The target was a cupin type-2 domain-containing protein.

Target sequence: MADGGMTVTKFESKSHNNPDEVRSPDKTRVEVVRLPGFTLGRLNMEPGWKWSECVKPVVKTDSCQVSHVGYVVSGTLTVKMNDGTQKTFEPGTSYTIPPGHDAWVEGNERFVCIEVMSAEQFAKPA

Starting antibody Fv, numbered sequentially along each chain: VH: QVQLQQSDAELVKPGASVKISCKASGYTLSSLFIHWAKQKPEQGLEWIGYIDSREGIAKYNEKFKGKATLTADKSSSTAYMQLNSLTSEDSAVYFCKRESGRHWGQGTTLTVSS VL: DIQMTQSPASLSVSVGETVTITCRASENVFGYLAWYQQKQGKSPQLLVYAADNLADGVPSRFSGSGSGTQYSLKINSLQSEDFGSYYCQHTFTETDTFGGGTRLEIK

Backbone model:
């Protein structure tokens, strides 16, 4: 028996191409899918995306305060924590990002990721 | 810098089909969501739909389902809108644009006349 | 779909005056609202995004405001190059909707 295991009781699916909710701040598209007991987001950020330019105007905080757990499907994202620590995520990377950061897309490829639970809060208007 | 270059004006007969192109430069087409809008002379803008150029998945305003078909060709970096069964009501300027709204194509004038 | 009602439909004003254009959404769009300017025979150009943020290169005489279902574009001290049409658009859902437009004519 595995610690932290999740029990699901319903056999359901829903495509992120047909999401329950969409949030589209500048250069951003968040496709939210709600399944029994948890929420997934497919996040899309265009080239030139930066949280402080594209999302901050909607959420109106000094830095992103969302906790992220995710997986990079494509593209490249650099995350800078408020303390100056910086990491760059490439496709195939699983990540956690605590509150207090900025981020930007590198290069000319769309950044695409799947995030768990954080999608309820990301780009939510103040 | 992103630029969207649309195909030239078209004059076509009722009942025909037309395919309008929107070529992206500056970024790869698959990095973009491309939207299309219609504007009849001296009228407002009407949203047609978009294509997620990475996934090849299109979504449409219900009014344009069956009228418009959106596709993307990554190898030529070009998005397309095909309009079918043309009538005079389809005469308009058609625009492509990025989802962010920062870049629009120059517009393609379609005239449907017998 | 969320409907956008824009007013007035047209307006005739003098250079130096202040203009306010309004946009009402049928449902809350949570500040996901853009304003565009369109000159005769040209493509629309982005003025304001996220309700109150000016796009790069847009003069400071333009400002956006609003929340919920009510949004406004204000142009202080109108200049001759400001004539044209103005459109709002919500960007809250996957189906974008434009307002009906406002034609701004300079006396």
């Amino acid at each position: 028996m595995a610690d932290g295991g999740m029990t699901v009781t319903k056999f359901e699916s829903k495509s992120h191409n047909n999401p329950d909710e969409v949030r589209s701040p500048d250069k951003t598209r968040v496709e939210v899918v709600r399944l029994p007991g948890f929420t997934l987001g497919r996040l899309n950020m265009e080239p030139g995306w930066k949280w402080s330019e594209c999302v901050k105007p909607v959420v109106k905080t000094d830095s992103c305060q969302v906790s992220h757990v995710g997986y990079v499907v494509s593209g490249t994202l650099t995350v800078k924590m408020n303390d100056g620590t910086q990491k760059t995520f490439e496709p195939g990377t699983s990540y956690t990002i605590p509150p207090g950061h900025d981020a930007w897309v590198e290069g000319n490829e769309r950044f695409v990721c799947i995030e768990v639970m954080s999608a309820e809060q990301f780009a939510k208007p103040a | 810098q992103v630029q969207l270059q649309q195909s030239d004006a078209e004059l076509v007969k009722p009942g025909a089909s037309v395919k309008i192109s929107c070529k992206a430069s500056g970024y790869t087409l698959s990095s973009l969501f491309i939207h299309w809008a219609k504007q009849k002379p001296e009228q407002g803008l009407e949203w047609i739909g978009y294509i997620d150029s990475r996934e090849g998945i299109a979504k449409y305003n219900e009014k344009f389902k069956g009228k418009a078909t959106l596709t993307a060709d990554k190898s030529s970096s070009t998005a397309y809108m095909q309009l079918n069964s043309l009538t005079s009501e389809d005469s308009a300027v058609y625009f492509c644009k990025r989802e962010s709204g920062r870049h629009w194509g120059q517009g393609t004038t379609l005239t449907v006349s017998s | 779909d969320i409907q956008m009602t824009q007013s007035p439909a047209s307006l005739s004003v003098s250079v130096g005056e202040t203009v306010t254009i309004t946009c009402r959404a049928s449902e809350n769009v949570f500040g996901y609202l853009a304003w565009y300017q369109q000159k005769q025979g040209k493509s629309p150009q982005l003025l304001v995004y996220a309700a109150d943020n000016l796009a790069d290169g847009v003069p400071s005489r333009f400002s956006g405001s609003g929340s919920g279902t009510q949004y406004s574009l204000k142009i202080n001290s109108l200049q001759s190059e400001d004539f044209g049409s103005y459109y709002c658009q919500h960007t809250f859902t996957e189906t974008d909707t434009f307002g009906g437009g406002t034609r701004l004519e300079i006396k």

Every structure and outcome here came from computational prediction, and none was confirmed by experiment.

## Mutant 1: VH E55Y

The VH E55Y variant was predicted to leave the binder better able to bind the target. This CDR-H2 glutamate had only grazed target R42. Tyrosine lay against that arginine and hydrogen-bonded to both R42 and N44, so a long aromatic with a polar tip seemed to suit this strand surface. VH S31 and F33 also gained hydrogen bonds, while VH K59 lost one to target N18. We carried the edit forward.

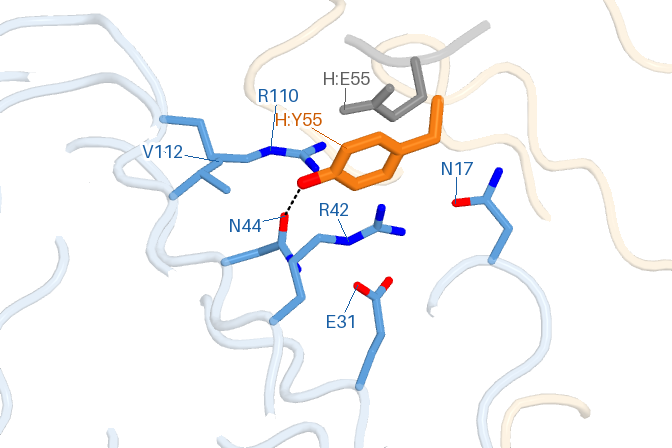
VH E55Y near target R42 and N44, with the old side chain gray, the new one orange and target residues blue. Throughout, dashed lines are the polar contacts of just the one model drawn; the text counts only contacts that most of the models share.

## Mutant 2: VH Y27F/R54S and VL Y32R

With VH Y27F/R54S and VL Y32R present, the binder's predicted hold loosened greatly. The complex could not be modelled reliably, so we could only ask what had been given up. VH Y27 had rested against target P47 and N108, and VH R54 against R110 and V112. VL Y32 had covered target S24, P25, V58 and P125. Arginine might replace that ring poorly, but no edit was isolated.

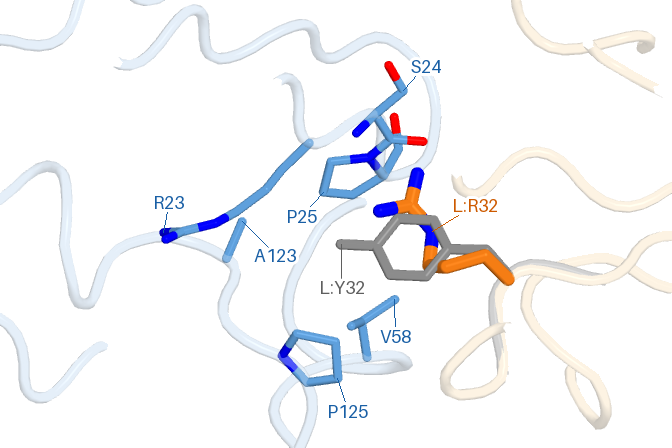
VL Y32R, laid onto the earlier design's pose, near target S24, P25, V58 and P125.

## Mutant 3: VH S31R

In the presence of VH S31R, modelled binding appeared sharply diminished, and again no trustworthy pose emerged. The CDR-H1 serine had nestled against target P47 and R110, hydrogen-bonding to the backbone of N108 and R110. Arginine was probably too long for that space, and would have brought a positive charge up to target R110.

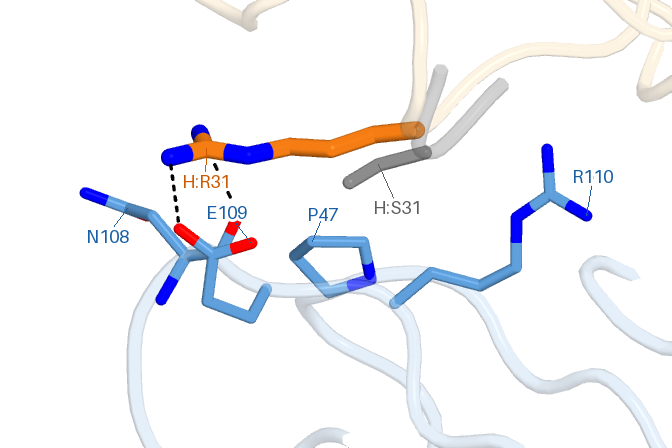
VH S31R beside target P47, N108, E109 and R110.

## Mutant 4: VL E94L

The VL E94L variant was expected to be less able to bind. In CDR-L3, the glutamate had touched target V22 and formed a salt bridge with R29. Leucine leaned toward P19 instead. VL T93 picked up a backbone hydrogen bond to target V22, but that apparently did not repay the lost charge pair.

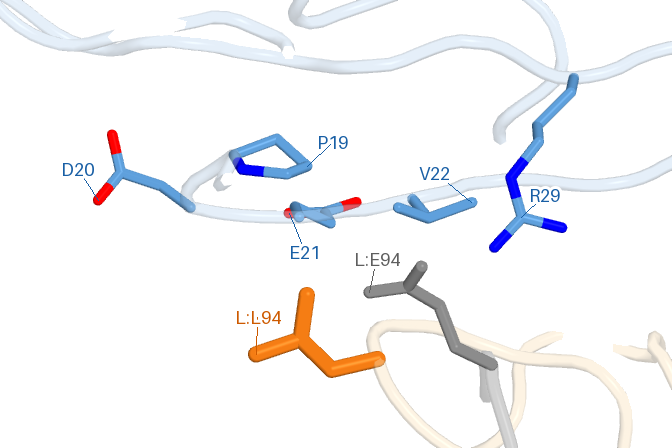
VL E94L near target P19, V22 and R29.

## Mutant 5: VH I57L and VL A50L/F92Y

Given VH I57L and VL A50L/F92Y, the predicted hold stayed about the same. VL L50 extended the alanine's contact with target P57 to P25 and V58. However, VH L57 drew back from target N17, and VL Y92, like the phenylalanine, only skimmed the surface. The effects may have been small or may have cancelled, and we kept none of these edits.

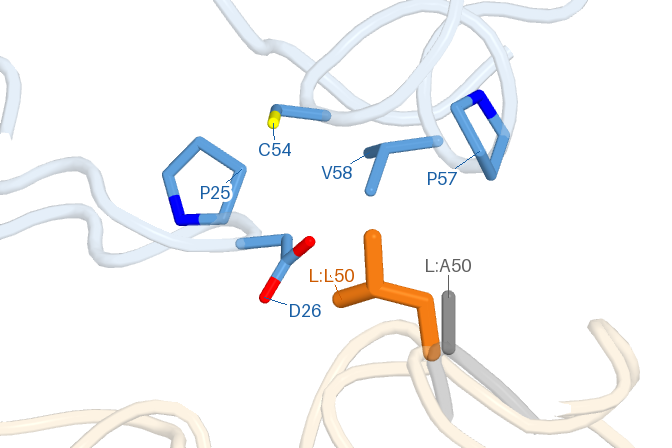
VL A50L beside target P25, P57 and V58.

## Mutant 6: VH L32F

With VH L32F, computed binding appeared diminished. The leucine's backbone had hydrogen-bonded to target R110, whereas phenylalanine settled against E46 and P47. Its neighbours paid a price: VH Y27 left target P47 and N108, and VH F33 lost its backbone bond to E46. The bulkier ring probably disturbed the seating of CDR-H1.

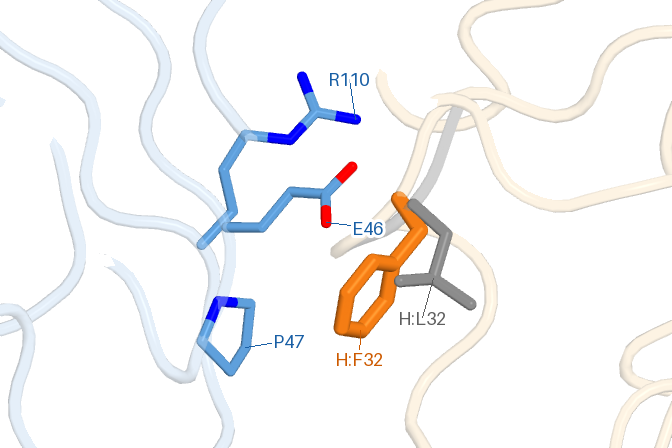
VH L32F near target E46, P47 and R110.

## Mutant 7: VH R54L/E99Q and VL N53T

The VH R54L/E99Q and VL N53T variant was predicted to bind better. VH R54 had hydrogen-bonded to target S74, but held its positive charge close to R110. Leucine kept the R110 contact without that repulsion. In CDR-H3, VH E99 had a hydrogen bond to target S24 and a salt bridge to R29; glutamine instead hydrogen-bonded to R29 and the T28 backbone. VL T53 eased away from target P57.

Relief of repulsion was a plausible explanation, though we could not apportion the credit. All three edits joined VH E55Y in the best design so far.

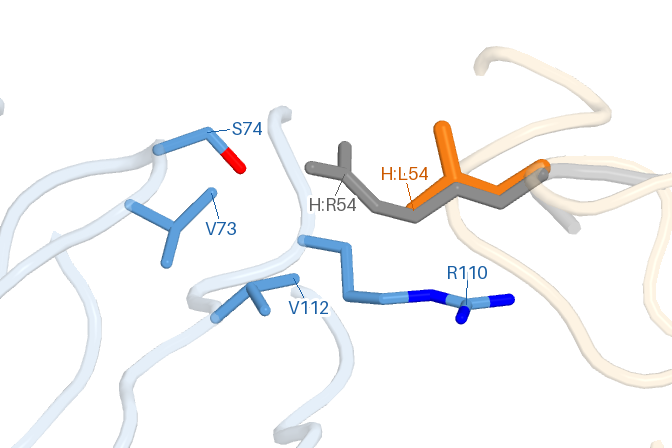
VH R54L near target S74, R110 and V112.

## Mutant 8: VH R98K and VL Y32R/Y49F

Once VH R98K and VL Y32R/Y49F were present, the modelled hold loosened severely, and the binder took a different pose. VH K98 lost the arginine's salt bridge to target E46, and VL F49 lost the tyrosine's contacts with D26 and E53. VL R32 abandoned the proline-rich patch and paired with target E12 and D20. Notice that both mutants carrying VL Y32R had fared badly, which cast suspicion on it without isolating it.

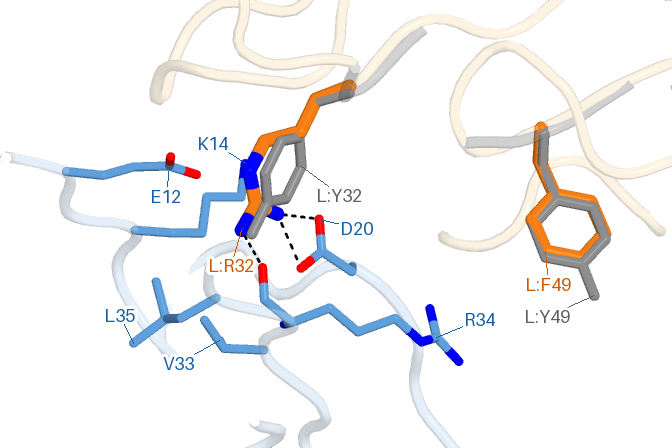
VL Y32R/Y49F, with the old binder laid onto the new pose, near target E12, K14, D20 and R34.

## Mutant 9: VH S31T/I57A and VL Y49F

In the presence of VH S31T/I57A and VL Y49F, predicted binding appeared essentially unaffected. VH T31 fitted against target P47, E109 and R110, though without the serine's hydrogen bonds. VH A57 still reached target N17, and VH K59 regained its bond to N18. VL F49 gave up a hydrogen bond to the target E53 backbone but touched D26 and P57, making it a less likely culprit in the previous mutant. These edits were not retained.

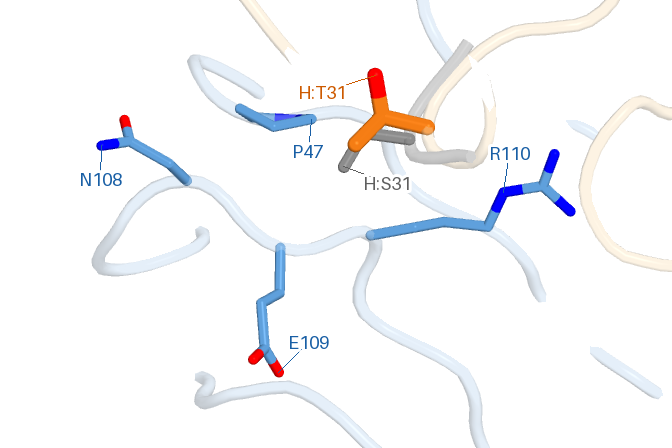
VH S31T beside target P47, E109 and R110.

## Mutant 10: VH Y50R/S100F

The VH Y50R/S100F variant was expected to be far less able to bind. VH Y50 had lain against target R29 and hydrogen-bonded to it; arginine put a like charge there instead. VH F100 met target P25 and D26, where serine had made little contact, but VH Q99 shifted from R29 to the backbone of S24 and P25. Disruption around R29 seemed the likeliest cause, although either edit could have contributed.

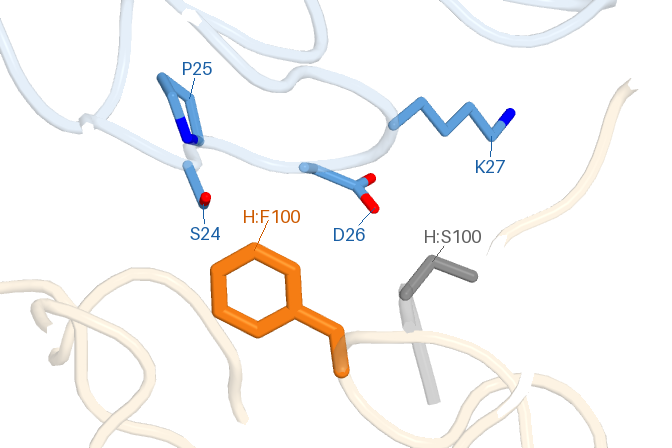
VH S100F near target P25, D26 and K27.

## Mutant 11: VH Y55D/A58T/Q99T

With VH Y55D/A58T/Q99T in place, the computed hold loosened greatly. VH D55 lost the tyrosine's contacts with target R42 and N44. VH T99 made neither of the glutamine's bonds to target T28 and R29, and VH position 58 stayed clear of the target throughout. The shorter side chains at 55 and 99 probably could not reach, echoing the earlier preference for tyrosine over an acid at 55.

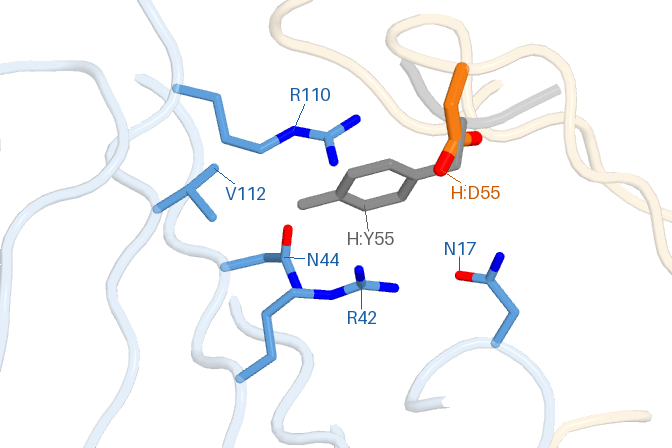
VH Y55D near target N17, R42 and N44.

## Mutant 12: VH D52S and VL A50V

Under VH D52S and VL A50V, modelled binding appeared strongly diminished. VH D52 had formed a salt bridge with target R110, despite lying near acidic E31. Serine hardly reached R110, and VH S31 lost its bonds to the target backbone. VL V50 added target V58 to its P57 contact. Because leucine had been tolerated there in another combination, the missing salt bridge was the stronger suspect.

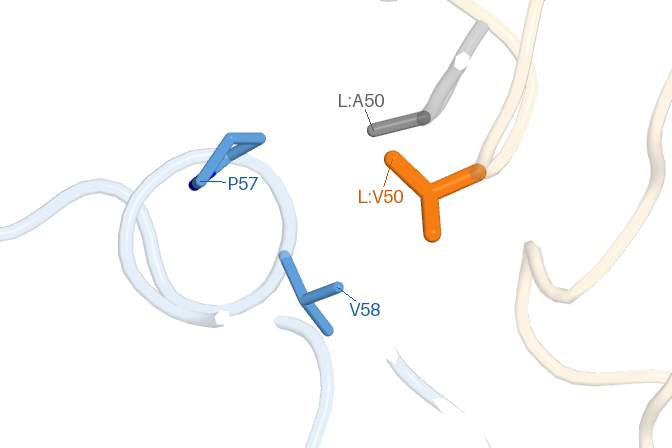
VL A50V beside target P57 and V58.

## Mutant 13: VH S31N and VL F92W

The VH S31N and VL F92W variant was predicted to leave the binder better able to bind. VH N31 preserved the serine's bonds to the backbone of target N108 and R110 and added contact with E109. VL F92 had only brushed target V22, while the larger tryptophan lay against R23, which VL Y32 now touched too. Either edit could have helped by filling out the interface, and we kept both.

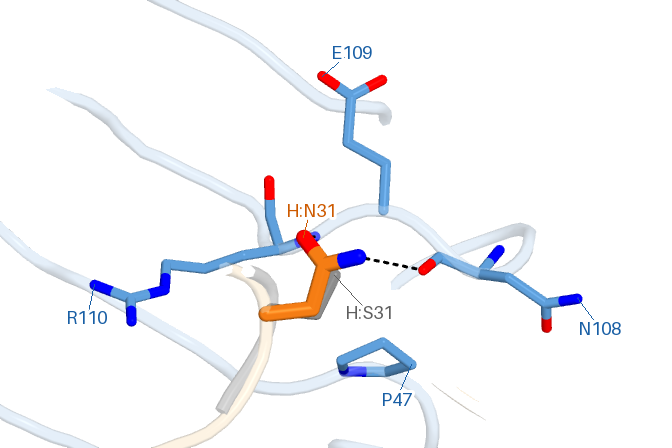
VH S31N beside target P47, N108, E109 and R110.

## Mutant 14: VH D52N/R102E and VL F30L

When VH D52N/R102E and VL F30L were present, the predicted hold loosened drastically, leaving no dependable pose. VH D52N removed the charge that had paired with target R110, and VH R102E reversed the one paired with D26. VL F30L removed a ring that had rested on target P125. Broken salt bridges were a reasonable guess, but the edits could not be separated.

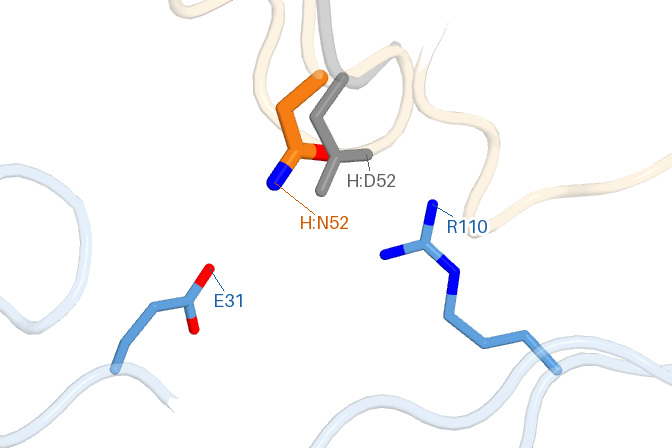
VH D52N, laid onto the earlier design's pose, near target E31 and R110.

## What this target wants

The best design overall was mutant 13, carrying VH S31N/R54L/E55Y/E99Q and VL N53T/F92W. It was predicted to bind far better than the starting antibody, with a confidently modelled interface.

Final sequence: VH: QVQLQQSDAELVKPGASVKISCKASGYTLSNLFIHWAKQKPEQGLEWIGYIDSLYGIAKYNEKFKGKATLTADKSSSTAYMQLNSLTSEDSAVYFCKRQSGRHWGQGTTLTVSS VL: DIQMTQSPASLSVSVGETVTITCRASENVFGYLAWYQQKQGKSPQLLVYAADTLADGVPSRFSGSGSGTQYSLKINSLQSEDFGSYYCQHTWTETDTFGGGTRLEIK

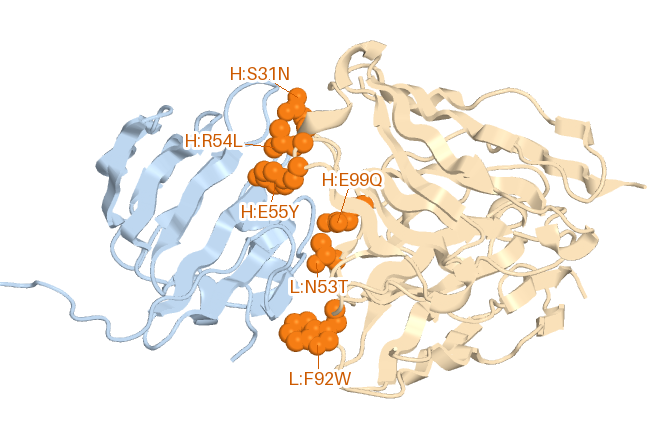
The whole final complex, with the target pale blue, the binder pale orange and side chains that differ from the start as orange spheres.

So what did the predictions favor? Around target R110, they favored a compact polar residue at VH 31, leucine over phenylalanine at VH 32, aspartate at VH 52 and, less certainly, leucine at VH 54. The clearest gain was VH Y55, reaching target R42 and N44. Target R29 was well served by aromatic VH F33 and Y50 and hydrogen-bonding VH Q99. Glutamate also beat leucine at VL 94, although its salt bridge to R29 was absent from the final model.

Elsewhere, the favored designs kept VH R98 and R102 opposite target E46 and D26, and aromatic VL F30, Y32 and W92 against the patch spanning target R23, P25, V58 and P125. That evidence came from combined edits, as did the apparent tolerance at VH 57 and VL 49 and 50.

The predictions argued against crowding CDR-H1, placing positive charge beside target R29 or R110, shortening side chains that had to reach their partners, and giving up salt bridges with little in return.